Student: The target is a BamE domain-containing outer membrane assembly protein from Verrucomicrobiota: MMKAGRLQCVWLALGALLFSCTGERLTPANVDQVTEGMSKKQVESILGPPTSVETKDFMLLKRTTYVYRQSNGTVTVLFKDDKVAAKSSTLPPK

The binder is a nanobody, starting as: EVQLAESGGGLVEPGGSLRLSCAASGRGVSIFEMGWGRQAPGKQRELVATISSSGRTNYVDSVKGRFTISRDNAKNTVYLQMNSLKPEDTAVYYCNALYFDERAEVGGSWGQGTQVTVSS

Here is the predicted structure of the unmutated complex.
Amino acid sequence: MMKAGRLQCVWLALGALLFSCTGERLTPANVDQVTEGMSKKQVESILGPPTSVETKDFMLLKRTTYVYRQSNGTVTVLFKDDKVAAKSSTLPPK
Amino acid sequence: EVQLAESGGGLVEPGGSLRLSCAASGRGVSIFEMGWGRQAPGKQRELVATISSSGRTNYVDSVKGRFTISRDNAKNTVYLQMNSLKPEDTAVYYCNALYFDERAEVGGSWGQGTQVTVSS
């Protein structure tokens, strides 16, 4: 069943179709599942790959952020080392 | 934009104590990490202490047991209690914060600094 035409993500690689729809996994419910201490891989398994990965400085320390940007909002997950330390979302409620 | 205002610096004798305060202000921001750095004359700025919104702290080894960082989340204010001060603690102390703005983007701010001088 391929009735996913609007946000359908298709991937052509070596003659195969792969798909990834980050927008479909970026929901308020999934954002709520992201909790302190999760690894970057765990966050990606819940939310999908980020739109961008940024580095921020704090007290000469490096903080990595995953930024998920969509037309209806932004979600940012901040990591200390490889662990979620904080998140923020402007996604509208469900 | 978050603005940070440090206070509490001054001149103190070795062995004395000071308490620094840093009040953060800004509309529509959520501050998740605050801390203190310091810069002595002719040296690079260094980390002193950090505290997360959940209260987790971290200290550089040279101040462990002497300095205590704390925060009041309702006031967006961080404190640094400095005891058993030594001349090598002389520096300008800077407050730093990481925050989410209203667009869920991460920003960072440093204060203007407050001078701490430990001298007999």

How does it sit?

Tutor: Every structure and effect on binding here is computed, not measured, and numbering runs sequentially along each chain. The nanobody lies against the target's strands, with CDR3 reaching F58, T76 and A86 to S88. Its framework meets the target's loop residue M59, and its E33 pairs with target R63 and K80.

Student: Binder S54 grazes target E36, F100 rests on T76, A86, K87 and S88, and V106 on K56 and L78. How would S54Y, F100L and V106G together change engagement?

Tutor: They greatly weaken predicted engagement, leaving no reliable pose. Two hydrophobic side chains shrink at once, which could matter, but no single change can be blamed. The start remains the working design.

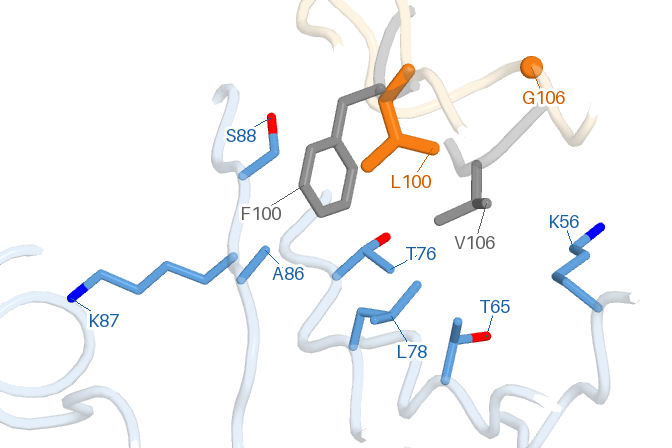
F100L and V106G laid onto the earlier pose near target K56, T76, L78 and A86 to S88, with old side chains gray, new ones orange and target residues blue. Here and below, any dashes link polar atoms that lie close in one sampled model; the text follows the consensus of the predictions, so the two can differ.

Student: S52, in CDR2, has no lasting target contact. Would you keep S52L or drop it?

Tutor: Either way; predicted binding hardly shifts. The leucine only brushes target E36, apparently burying little. Serine stays.

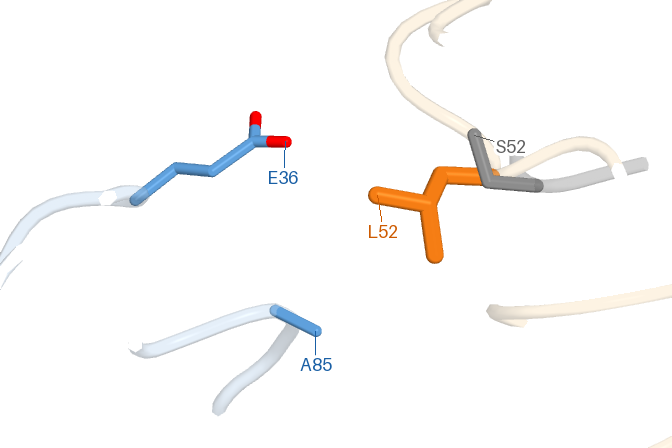
S52L near target E36 and A85.

Student: G108, in CDR3, also lacks a steady contact. Would the nanobody bind better or worse after G108E?

Tutor: Better, as modelled. The glutamate lies against target F58 and hydrogen-bonds to the M59 backbone, plausibly steadying that loop. Binder E33 loses its salt bridge to target K80 but, like L98, gains contact with M59. G108E joins the working design.

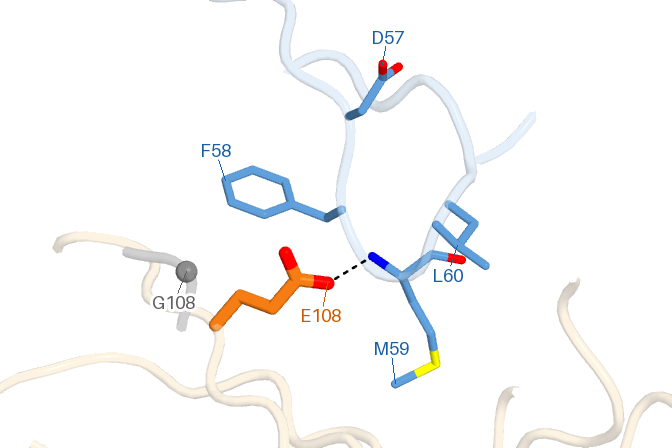
G108E beside target D57 to L60.

Student: R56, in CDR2, now just skims target E36. Does R56K reduce the hold?

Tutor: No, the predicted hold is unaffected. Lysine keeps the charge but makes no steady contact, suggesting this touch contributes little. Arginine stays.

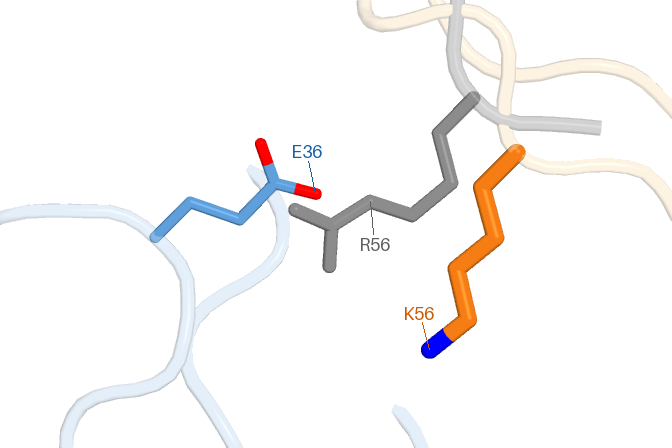
R56K near target E36.

Student: Binder S52 now grazes target E36. Tell me plainly whether S52L helps or harms on this background.

Tutor: It is predicted to help, and is carried forward. This time the leucine settles on target A85, a small hydrophobic partner, while binder E33, T50 and N58 gain polar contacts with target K80. Perhaps G108E seated the nanobody so that leucine can reach.

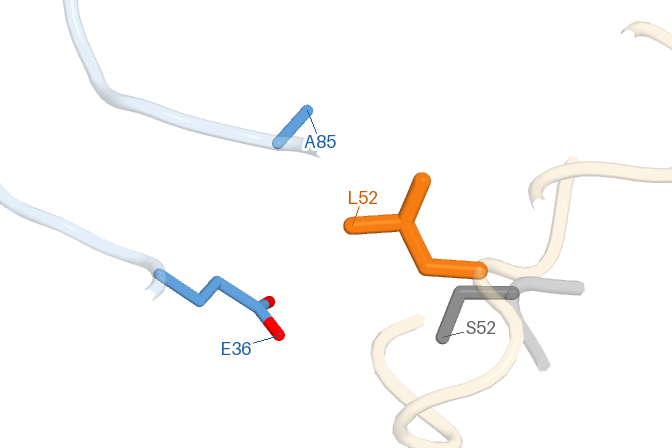
S52L beside target E36 and A85.

Student: L98, in CDR3, sits against target F58 and M59. How would L98R change engagement?

Tutor: It weakens modelled engagement. Arginine touches target F58 and L61 but brings positive charge close to R63, and several contacts with M59 disappear. Repulsion and lost packing are likely causes, so leucine stays.

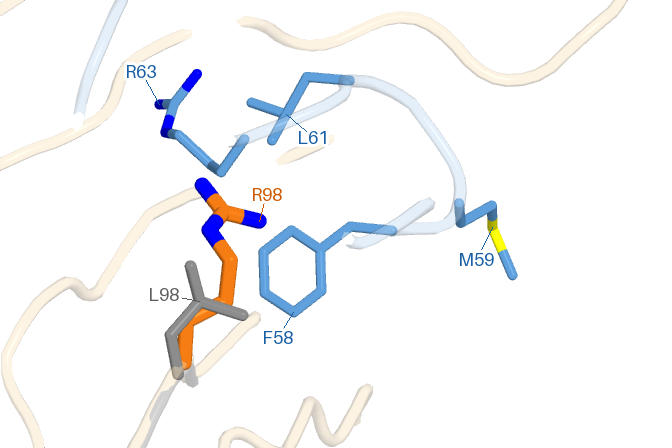
L98R among target F58, M59, L61 and R63.

Student: E102, in CDR3, hardly reaches target T90. Keep E102S or drop it?

Tutor: Either way; expected binding is similar. Serine is just as peripheral, so the charge seems unimportant. The working design is unchanged.

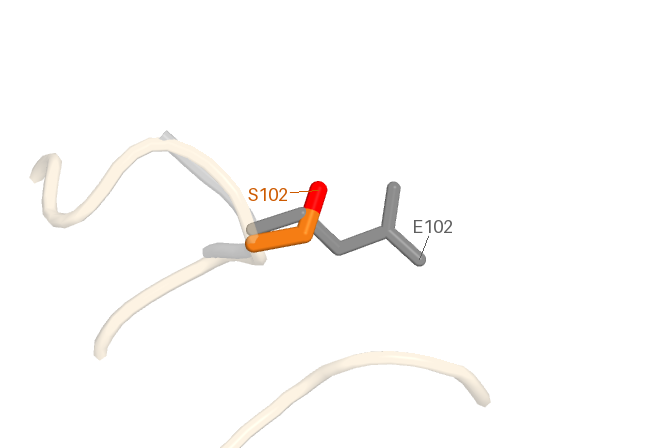
E102S, with no target residue close enough to draw.

Student: Its neighbour R103 brushes target T74 and T90. Better or worse after R103G?

Tutor: Neither, by prediction. Glycine keeps those faint contacts, and binder E105 gains a salt bridge with target R69. The arginine appears dispensable, but the change isn't adopted.

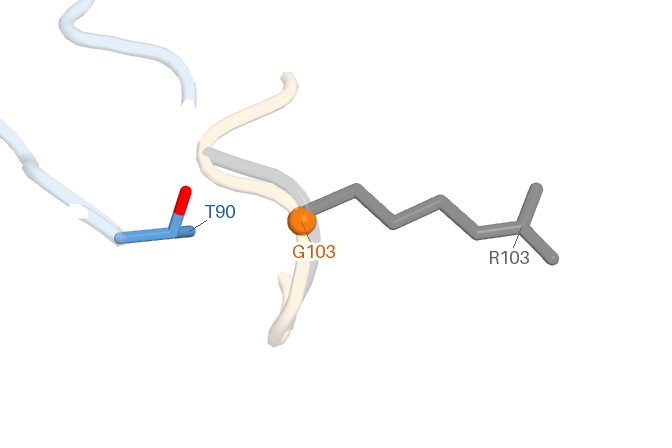
R103G near target T90.

Student: Binder T57 has no steady contact, N58 hydrogen-bonds to target K80, and V106 lies on target F58 and L78. Do T57A, N58D and V106P together reduce the hold?

Tutor: No, the predicted hold becomes firmer, and all three are kept. A57 still has no partner, D58 forms a salt bridge with target K80, P106 retains target F58, and binder E105 pairs with R69. Charge pairing or a proline-stiffened CDR3 might contribute, but their effects can't be separated here.

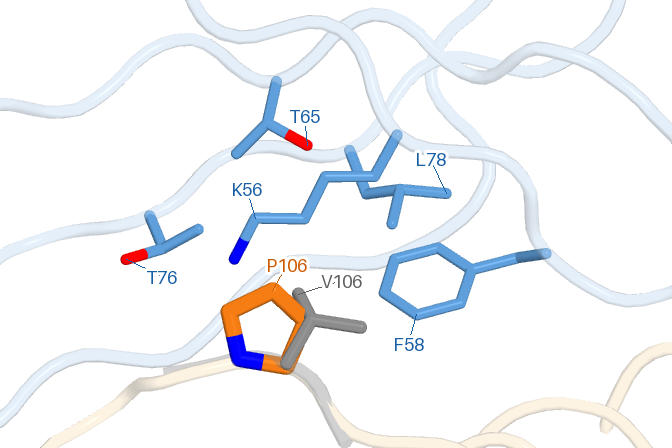
V106P near target K56, F58, T76 and L78.

Student: Binder R56 lightly touches target E36 and D81, E102 grazes T90, and G107 grazes F58. Do R56N, E102S and G107V help or harm?

Tutor: They harm predicted binding and are dropped. All three new residues remain marginal, while binder L47 loses target M59 and P106 gains L78. These contacts don't clearly explain the loss. E102S alone was neutral earlier, so suspicion leans toward the other two.

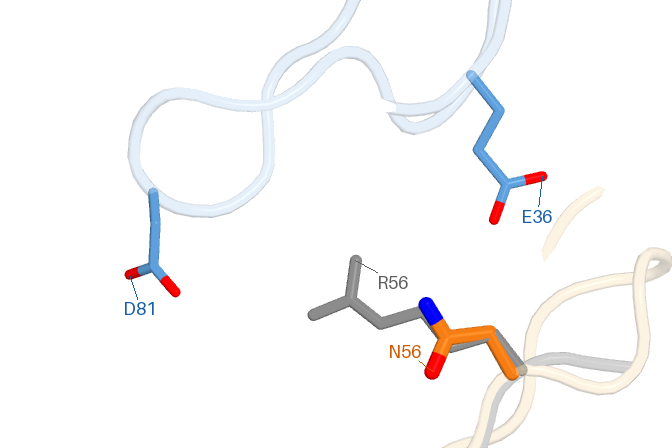
R56N near target E36 and D81.

Student: Binder D58 has that salt bridge to target K80. How would D58T change engagement?

Tutor: It leaves computed engagement about the same, although threonine scarcely reaches K80. The bridge therefore seems optional, and is a doubtful explanation for the earlier gain. Aspartate stays.

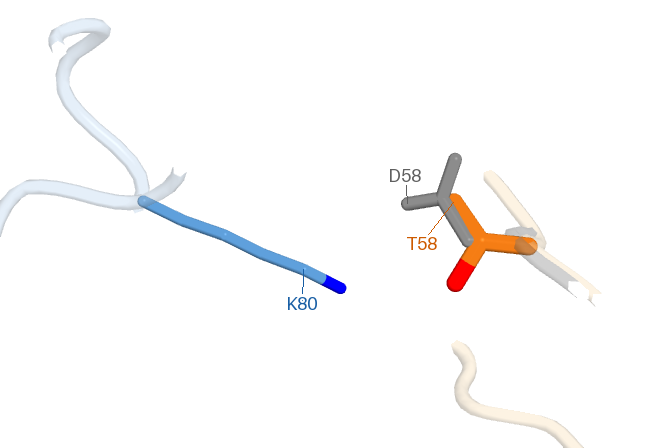
D58T near target K80.

Student: Binder F100 still covers target T76, A86, K87 and S88. Keep F100T or drop it?

Tutor: Drop it; predicted binding suffers badly. Threonine touches T76 and hydrogen-bonds to S88, but gives up A86 and K87. The pose shifts, with binder F32 moving onto that patch and contacts with target M59 and L60 being lost. A hydrogen bond apparently can't replace the ring's broad surface.

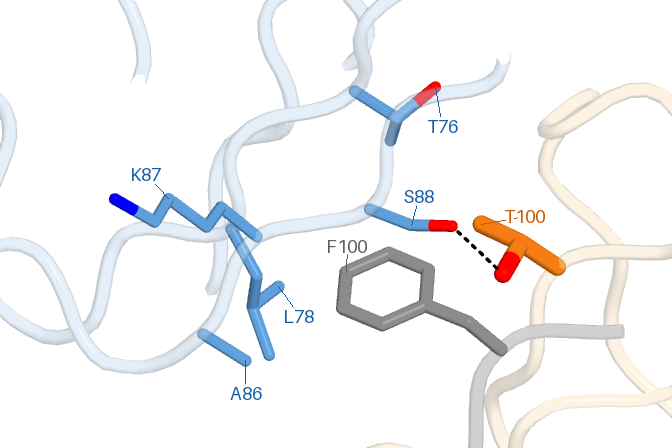
F100T against target T76, L78 and A86 to S88.

Student: F100L keeps a hydrophobic side chain on that same patch. Better or worse?

Tutor: Much worse, in the model. Leucine holds only target T76, and the pose shifts again. Hydrophobicity alone seems insufficient; the size and flatness of phenylalanine probably matter. F100 stays.

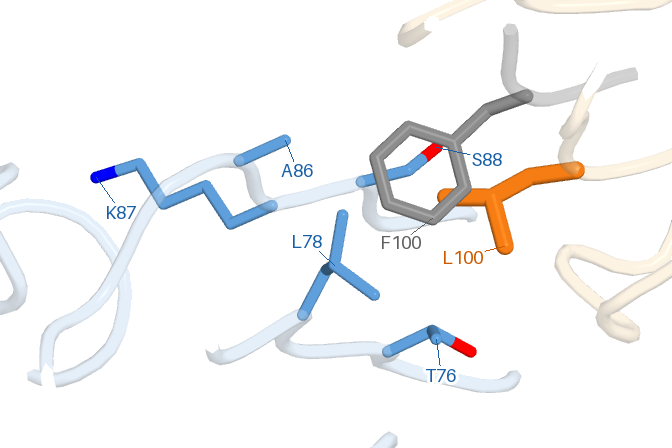
F100L against target T76, L78 and A86 to S88.

Student: Beside F100 on its patch, binder D101 grazes target S88, while E108 contacts F58 and the M59 backbone. Do F100V, D101Y and E108R reduce the hold?

Tutor: Yes, the predicted hold is sharply reduced, so none is kept. In a shifted pose, V100 reaches only target T76, Y101 finds no steady partner, and R108 touches F58 and hydrogen-bonds to the D57 backbone. Losing the ring could account for this, though the others may contribute.

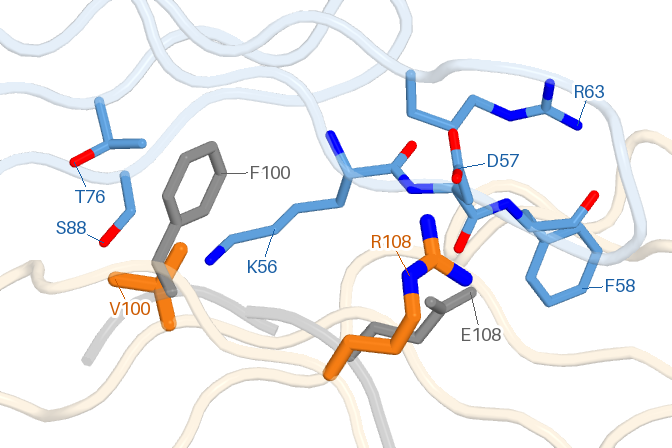
E108R and F100V, with the old binder laid onto the new pose, near target K56 to F58, R63, T76 and S88.

Student: E108G would remove the side chain from target F58 and the M59 backbone. Does it help or harm?

Tutor: Neither, really, as computed. Glycine only skims F58 and several M59 contacts go, but binder L47 gains target L60, and N96 and L98 gain L61. That repacking may compensate. Glutamate stays, though its earlier benefit seems to depend on the background.

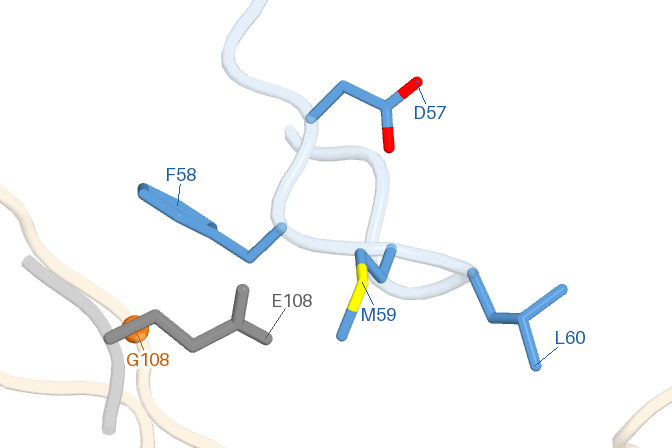
E108G beside target D57 to L60.

Student: Binder L98 lies on target F58 and M59, F100 on T76 and A86 to S88, and G107 brushes F58. How would L98E, F100L and G107Y change engagement?

Tutor: They weaken predicted engagement severely and are discarded. E98 trades its packing for a salt bridge with target R63, L100 keeps only K87 and S88, and Y107 has no steady contact. F100L alone was already very costly, so this says little about the other two.

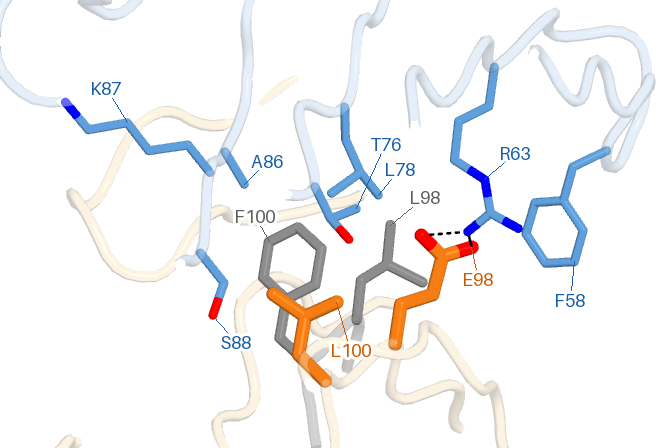
F100L and L98E near target F58, R63, T76, L78 and A86 to S88.

Student: With binder F100 on its usual patch, P106 on target F58 and G107 grazing it, would you keep F100M, P106Y and G107F?

Tutor: Drop them; modelled binding falls steeply. Y106 packs against target F58, T76 and L78 and hydrogen-bonds to T76, but M100 and F107 make only faint contact. Binder A104 loses its backbone hydrogen bond to T76, and E105 its bridge to R69. Tyrosine may displace the loop, though losing F100 could suffice.

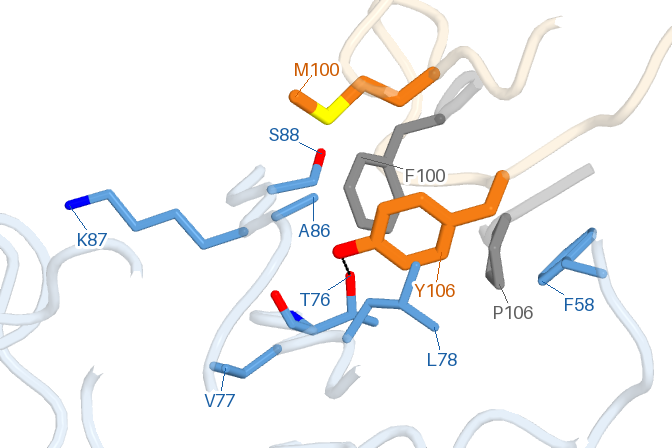
P106Y and F100M near target F58, T76 to L78 and A86 to S88.

Student: Which design comes out best overall?

Tutor: The one carrying S52L, T57A, N58D, V106P and G108E: EVQLAESGGGLVEPGGSLRLSCAASGRGVSIFEMGWGRQAPGKQRELVATILSSGRADYVDSVKGRFTISRDNAKNTVYLQMNSLKPEDTAVYYCNALYFDERAEPGESWGQGTQVTVSS

It is predicted to bind far better than the start, with a confidently modelled interface.

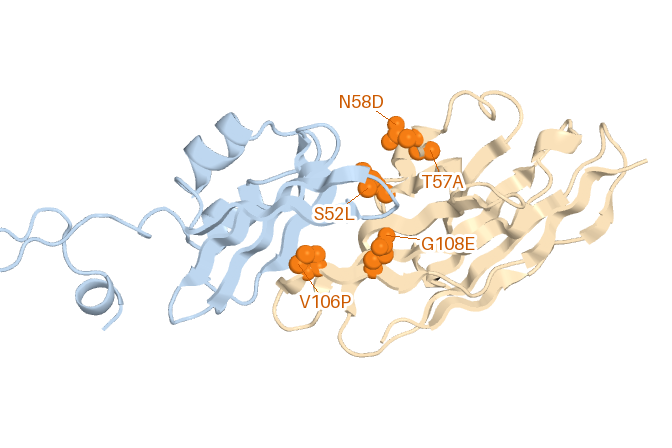
The final complex, target pale blue and binder pale orange, with side chains that differ from the start as orange spheres.

Student: So what does this target want from a binder?

Tutor: Above all, the predictions favor phenylalanine at binder position 100, spanning target T76 and A86 to S88, with F32 alongside on L78 and A86. Every design replacing F100 fares far worse, although no other aromatic is tried there.

They also favor hydrophobic cover for target F58 to L61, supplied by binder L98, P106 and framework residues such as L47, and leucine at binder 52 when it can reach target A85. Acidic binder residues face the target's basic ones, E33 at R63 and K80, and E105 at R69, though neither is tested by substitution. Binder D58 and E108 fit but appear replaceable, and 102 and 103 look tolerant.

Avoid shrinking F100, placing positive charge at binder 98 beside target R63, or assuming that an extra hydrogen bond or salt bridge will repay lost packing.